Nanobody edits against a Micrococcales DUF3562 protein

The target was a DUF3562 domain-containing protein from Micrococcales, possibly a single domain of it.

Target sequence: MSLEEELKAVAKVVDRLAERFPHIPRASIERAVLDEHTALDGSPIRDFVPVLVERGARGRLRGHAASGDA

Starting nanobody, numbered sequentially along the chain: QVQLVESGGGLVQAGGSLRLSCAASGSIFNVIAMGWYRQAPGKQRELVAAIFRGGRTDYADSVKGRFTISRDNAKNTVYLQMNSLKPGDTAVYYCNLVPFADGGFNGYWGQGTQVTVSS

Folding the sequences together gives this model.
Amino acid sequence: MSLEEELKAVAKVVDRLAERFPHIPRASIERAVLDEHTALDGSPIRDFVPVLVERGARGRLRGHAASGDA
Amino acid sequence: QVQLVESGGGLVQAGGSLRLSCAASGSIFNVIAMGWYRQAPGKQRELVAAIFRGGRTDYADSVKGRFTISRDNAKNTVYLQMNSLKPGDTAVYYCNLVPFADGGFNGYWGQGTQVTVSS
Repeated sequence: MSLEEELKAVAKVVDRLAERFPHIPRASIERAVLDEHTALDGSPIRDFVPVLVERGARGRLRGHAASGDA
Repeated sequence: QVQLVESGGGLVQAGGSLRLSCAASGSIFNVIAMGWYRQAPGKQRELVAAIFRGGRTDYADSVKGRFTISRDNAKNTVYLQMNSLKPGDTAVYYCNLVPFADGGFNGYWGQGTQVTVSS
């Protein structure tokens, strides 16, 4: 996976999560994605990074949504 | 507002070196990476080097081993050291924040800095 391909895939994760959690501000979704991506900087295998980022960010956002009243 | 100013370009013979600077005037927070892009006439702008929030660096294959991106957090400045330059590296070089798709925070393209590599 090339540098640009990884970055584009991570950006698409934000778009997908925004659709799934329409009540969560996009900035919060971006923060969750950014934190998960940063946690994977040490990974030598990059091909699974977008999948792992999406899974981790989704888990964080489910916790966030479960605590909200909206 | 964030302003990004590129500098350090010039005319250099093939095999030579240049160091580009990208000075930011303003807060650069919550970005996935800061990157150097280049655009030659008639070509699409391409990302050639990035430095991620955590410090990891990565490069386009065409520049690996020749270019080094680095960051000075105290000066809020990103550098691109370009060694073993080739005529094919001739382009306008831009620094920018590497955006999330909508994060919408990047309509900033500076004037860029011209790098011309003579054979």

Nothing was measured in a lab, and every structure and outcome here was computed.

The first candidate put tyrosine in place of Arg53 and lysine in place of Arg56 in the binder's CDR2, with methionine in place of Phe100 in CDR3. It was predicted to bind more loosely than the starting design. Neither could be placed reliably on the target, so contacts offered no explanation.

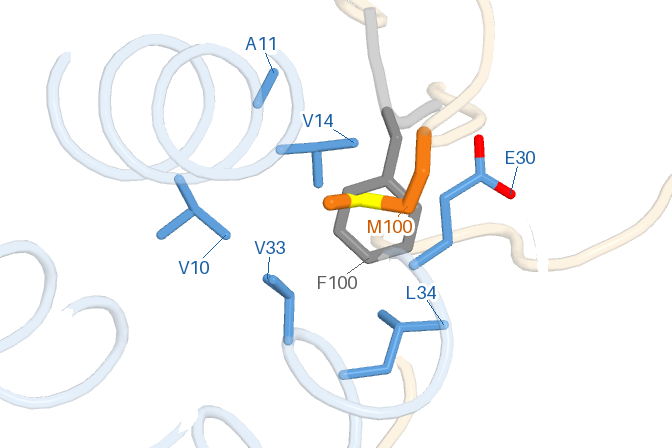
Methionine in place of Phe100, with the old side chain gray, the new one orange and target residues, including Val14, Val33 and Leu34, blue. Here and below, any dashes link polar atoms that lie close in one sampled model; the discussion ignores those that don't recur across predictions.

With leucine in place of Ile32 in CDR1, the binder was predicted to perform on a par with the starting design. The edit moved a branch in a hydrophobic side chain without changing its size, and the pose remained uncertain.

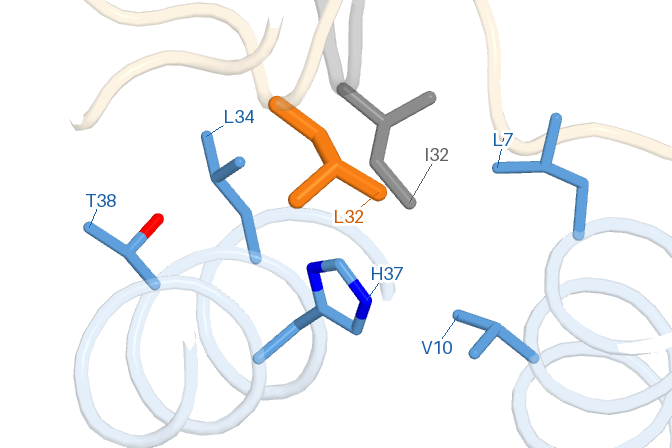
Leucine in place of Ile32, with target Leu7, Leu34 and His37.

Serine in place of Ile32, histidine in place of Arg56 and tryptophan in place of Asp102 were together computed to be unfavorable for binding. All three CDRs changed at once, and without a dependable pose the loss could not be traced to any one.

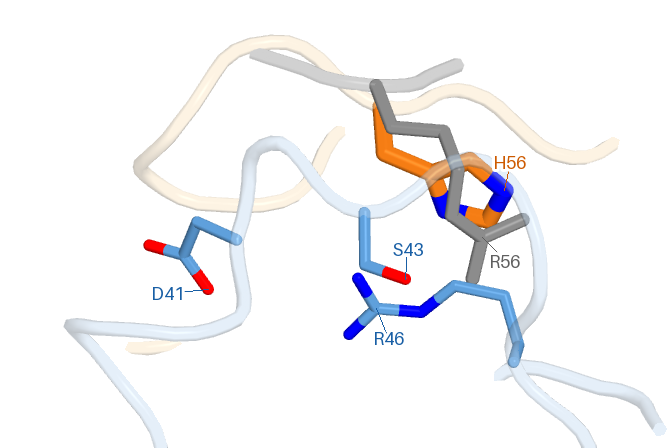
Histidine in place of Arg56, with target Asp41, Ser43 and Arg46 and the old binder overlaid on the new pose.

Asparagine in place of Gly54 in CDR2 loosened predicted binding. Glycine allows backbone turns that other residues adopt less easily, so the loop may have been strained, though no reliable structure showed this.

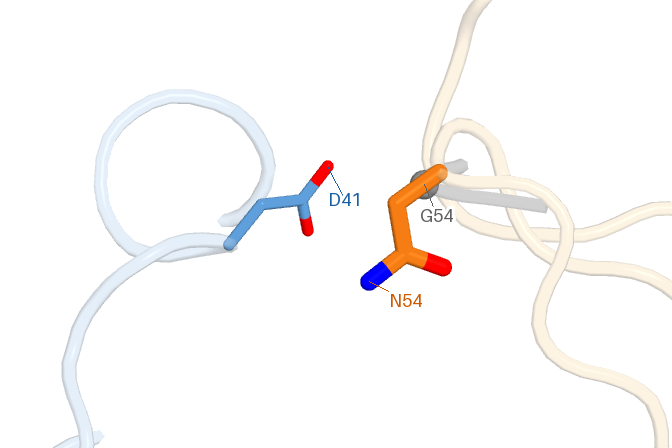
Asparagine in place of Gly54, with target Asp41 and the old binder overlaid on the new pose.

The form with asparagine in place of Asp102 in CDR3 matched the starting design in the predictions. The edit removed a negative charge while keeping the shape, and the new amide made no consistent contact with the target.

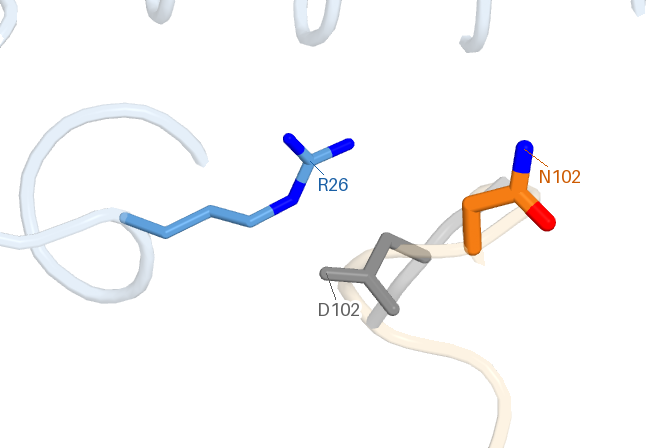
Asparagine in place of Asp102, with target Arg26.

Histidine in place of Phe52, tryptophan in place of Arg53 and methionine in place of Val98 were jointly neutral for predicted binding. The binding mode stayed unresolved, and opposing effects in CDR2 and CDR3 could have canceled.

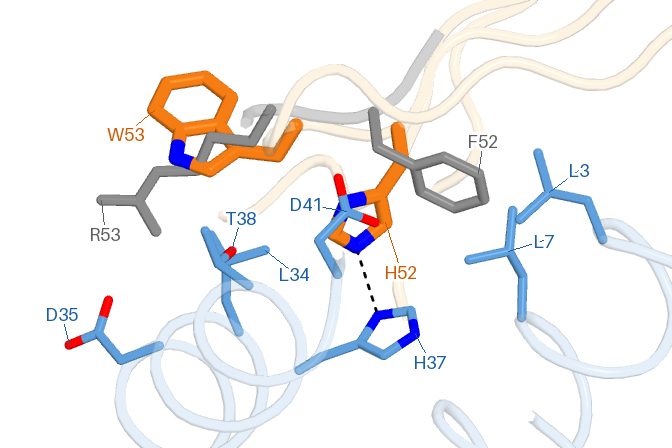
Histidine in place of Phe52 and tryptophan in place of Arg53, with target Leu3, Leu34, His37 and Asp41.

With lysine in place of Gly55, the binder was expected to hold the target about as tightly as the starting design. A long, positive side chain in this part of CDR2 did not settle the pose.

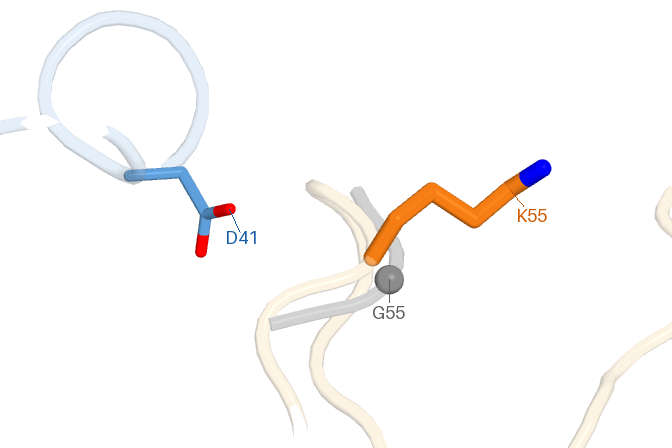
Lysine in place of Gly55, with target Asp41.

The candidate with glycine in place of Ala101 was modelled as level with the starting design. Dropping a methyl group should make CDR3 more flexible, but no clear docking position emerged.

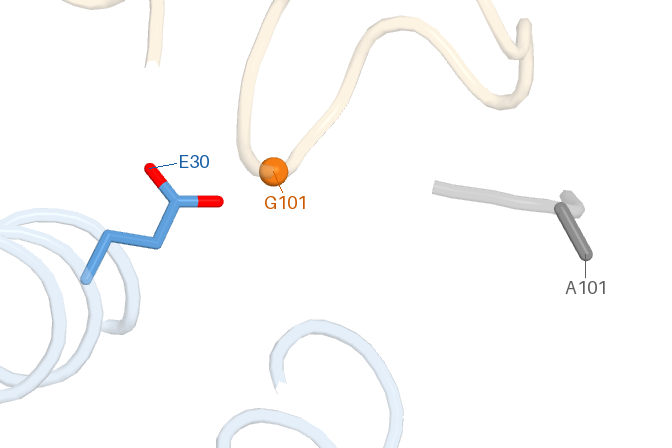
Glycine in place of Ala101, with target Glu30 and the old binder overlaid on the new pose.

Asparagine in place of Asp58, glycine in place of Asp102 and glutamine in place of Phe105 had no clear net effect on predicted binding. Two negative charges and an aromatic ring left CDR2 and CDR3, and placement was still doubtful.

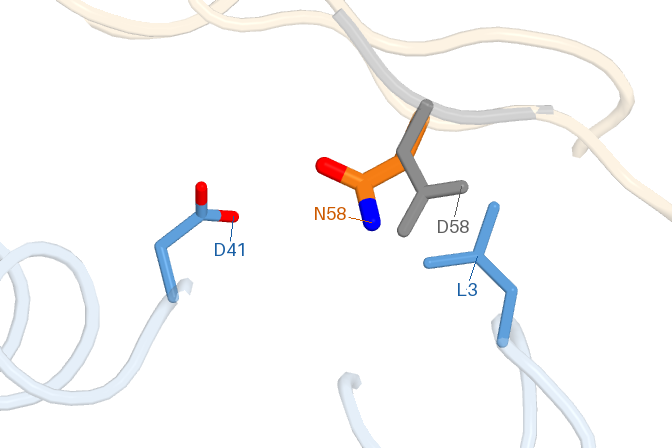
Asparagine in place of Asp58, with target Leu3 and Asp41 and the old binder overlaid on the new pose.

Lysine in place of Arg53 was predicted to weaken binding. Keeping the positive charge was apparently not enough at this CDR2 position, though there were no trustworthy contacts to compare.

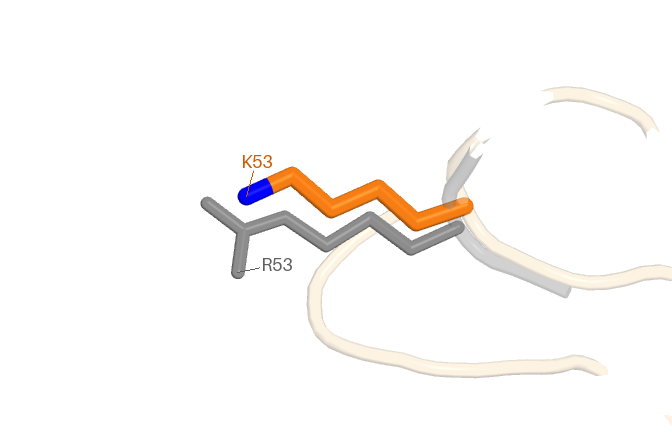
Lysine in place of Arg53, with the old binder overlaid on the new pose and no target residue close enough to draw.

The form with histidine in place of Arg53 was computed to do about as well as the starting design. Its pose was also uncertain. Since a mostly neutral ring was tolerated and lysine was not, a flat group like arginine's tip may have mattered more than charge.

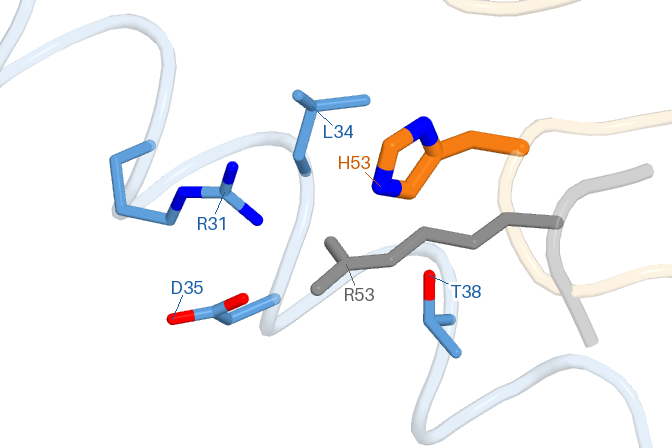
Histidine in place of Arg53, with target Arg31, Leu34 and Thr38.

Aspartate in place of Phe100 was unfavorable for predicted binding. A small charged group is costly to bury, so CDR3 may have lost useful hydrophobic surface, though neither version docked convincingly.

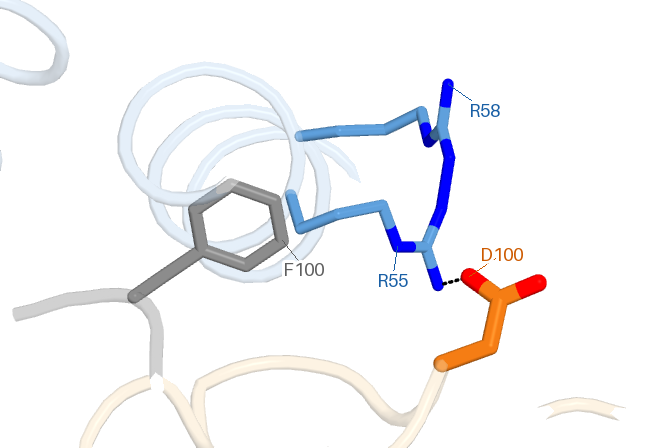
Aspartate in place of Phe100, with target Arg55 and Arg58 and the old binder overlaid on the new pose.

With valine in place of Ala101, modelled binding was looser. Glycine had been tolerated here, which suggested that CDR3 accepted a smaller residue more readily than a branched one. No dependable contacts were available to check this.

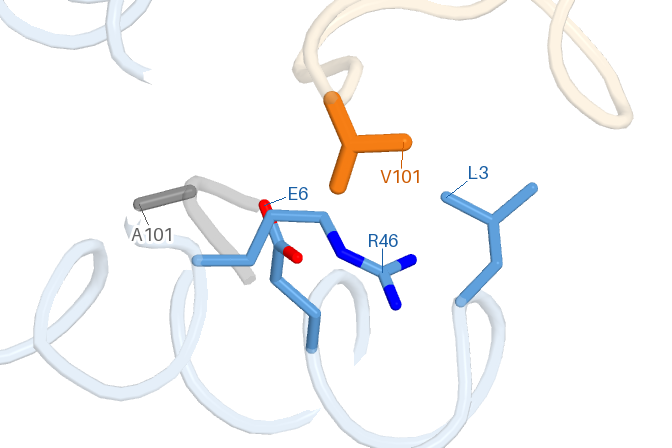
Valine in place of Ala101, with target Leu3, Glu6 and Arg46 and the old binder overlaid on the new pose.

The candidate with serine in place of Arg56 fell below the starting design in the predictions. CDR2 lost both reach and a positive charge, and the unresolved pose left open which mattered.

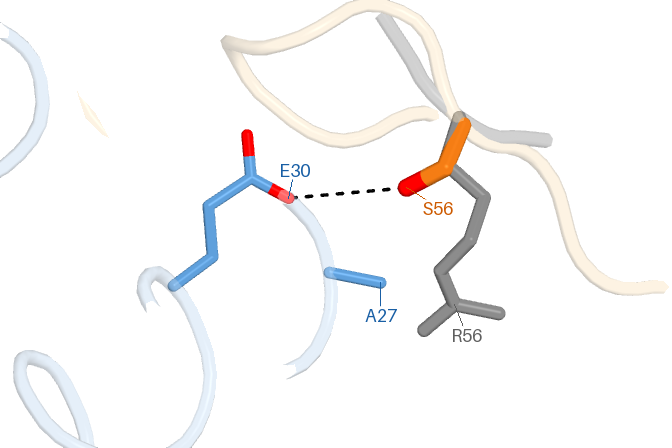
Serine in place of Arg56, with target Ala27 and Glu30 and the old binder overlaid on the new pose.

Valine in place of Ile28, glutamate in place of Asp58 and alanine in place of Pro99, one edit per CDR, were together favorable for predicted binding. The binder now took a definite pose, yet none of the new residues touched the target consistently. An indirect effect was possible, such as a CDR3 backbone freed from proline's ring, but no edit was tested alone. All three were carried forward as the best design so far.

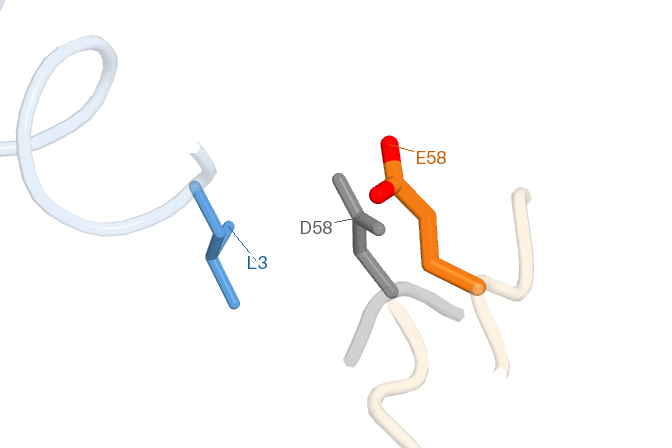
Glutamate in place of Asp58, with target Leu3.

Threonine in place of Ala33 in CDR1 was predicted to make binding much tighter than in the best design so far. Alanine had made no lasting contact, whereas threonine packed against target Leu7. Binder Tyr37 also gained a hydrogen bond to target Glu4, and binder Phe52 came to rest against target Asp41. The larger side chain plausibly filled a gap beside the target's first helix and helped seat its neighbors. The edit was kept.

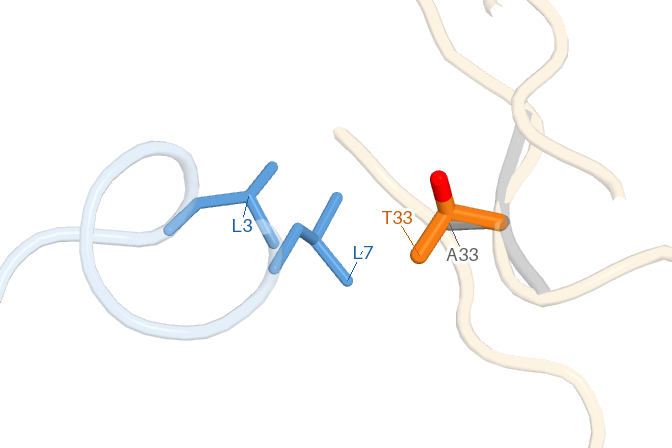
Threonine in place of Ala33, with target Leu3 and Leu7.

The form with leucine in place of Val31, asparagine in place of Gly54 and asparagine in place of Arg56 was computed to perform far worse than the best design so far. Binder Val31 had only grazed target Leu34, but the Gly54 backbone had hydrogen-bonded to target Asp41. Binder Arg56 had lain against target Asp41 and Arg46, despite sharing the latter's charge, and had hydrogen-bonded to the backbone of target Ser43. After the edits, no reliable pose remained. Disruption of CDR2's hold on this target loop was a likely cause, in line with the earlier losses at positions 54 and 56, though the three effects could not be separated.

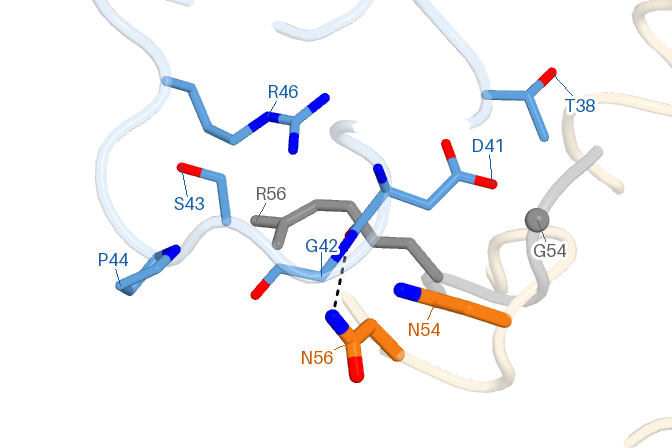
Asparagine in place of both Arg56 and Gly54, with target Asp41, Ser43 and Arg46.

Methionine in place of Phe105 in CDR3 was favorable for modelled binding. Phenylalanine had packed against target Leu7 and Ala11, and methionine kept both while also reaching Val10. A flexible hydrophobic chain probably followed the helix surface better than a rigid ring. The gain came even though binder Thr33 lost its contact with target Leu7, and this edit too was carried forward.

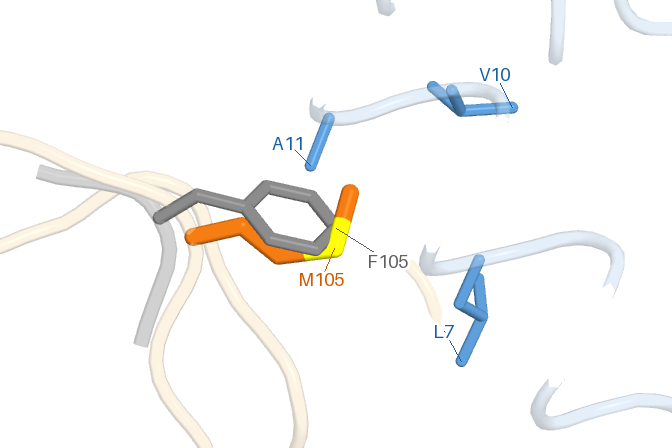
Methionine in place of Phe105, with target Leu7, Val10 and Ala11.

With glycine in place of Ala50 in CDR2, the binder was predicted to bind more loosely than the best design so far. Both residues only brushed target Leu3. Binder Ile32 and Thr33 gained packing against target Leu7, and binder Phe52 against target Glu6, so the contacts did not explain the decline. The edit was dropped.

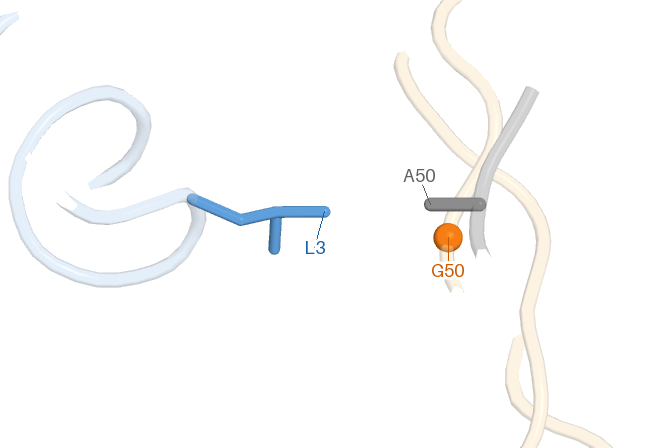
Glycine in place of Ala50, with target Leu3.

The best design overall carried Val28, Thr33, Glu58, Ala99 and Met105. It was predicted to bind far better than the starting design, with a confidently modelled interface.

Final sequence: QVQLVESGGGLVQAGGSLRLSCAASGSVFNVITMGWYRQAPGKQRELVAAIFRGGRTEYADSVKGRFTISRDNAKNTVYLQMNSLKPGDTAVYYCNLVAFADGGMNGYWGQGTQVTVSS

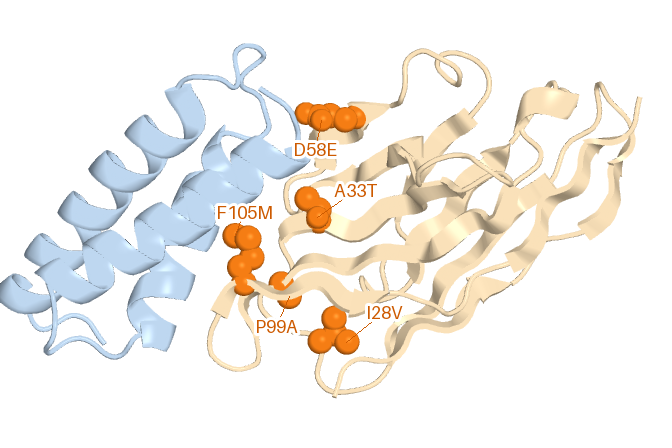
The whole final complex, with the target pale blue, the binder pale orange and side chains that differ from the start as orange spheres.

The predictions favored hydrophobic cover for the target's helices. Binder Met105 lay on target Leu7, Val10 and Ala11, where a flexible chain did better than a ring. Binder Phe100 supplied a large nonpolar surface against target Val14, Glu30, Val33 and Leu34. Binder Val98 added packing on target Leu7, binder Leu47 on target Leu3, and binder Phe52 on target Leu3, His37 and Asp41. Threonine was much preferred to alanine at binder position 33, although its direct contact did not persist.

Polar contacts completed the modelled site. The backbones of binder Gly54 and Gly55 hydrogen-bonded to target Asp41, the long Arg56 reached the backbone of target Asp41 and Ser43, and framework Tyr37 bonded to target Glu4. Binder Asn30 and Arg53 rested on target Leu34, with Arg53 also on Thr38. Like charges remained close, with binder Arg53, Arg56 and Glu58 near target Arg31, Arg46 and Glu6 respectively, but no candidate showed that removing them helped.

The predictions argued against glycine at binder position 50. They also disfavored lysine at 53, asparagine at 54, serine at 56, aspartate at 100 and valine at 101, though these were tested singly only while the pose was still uncertain.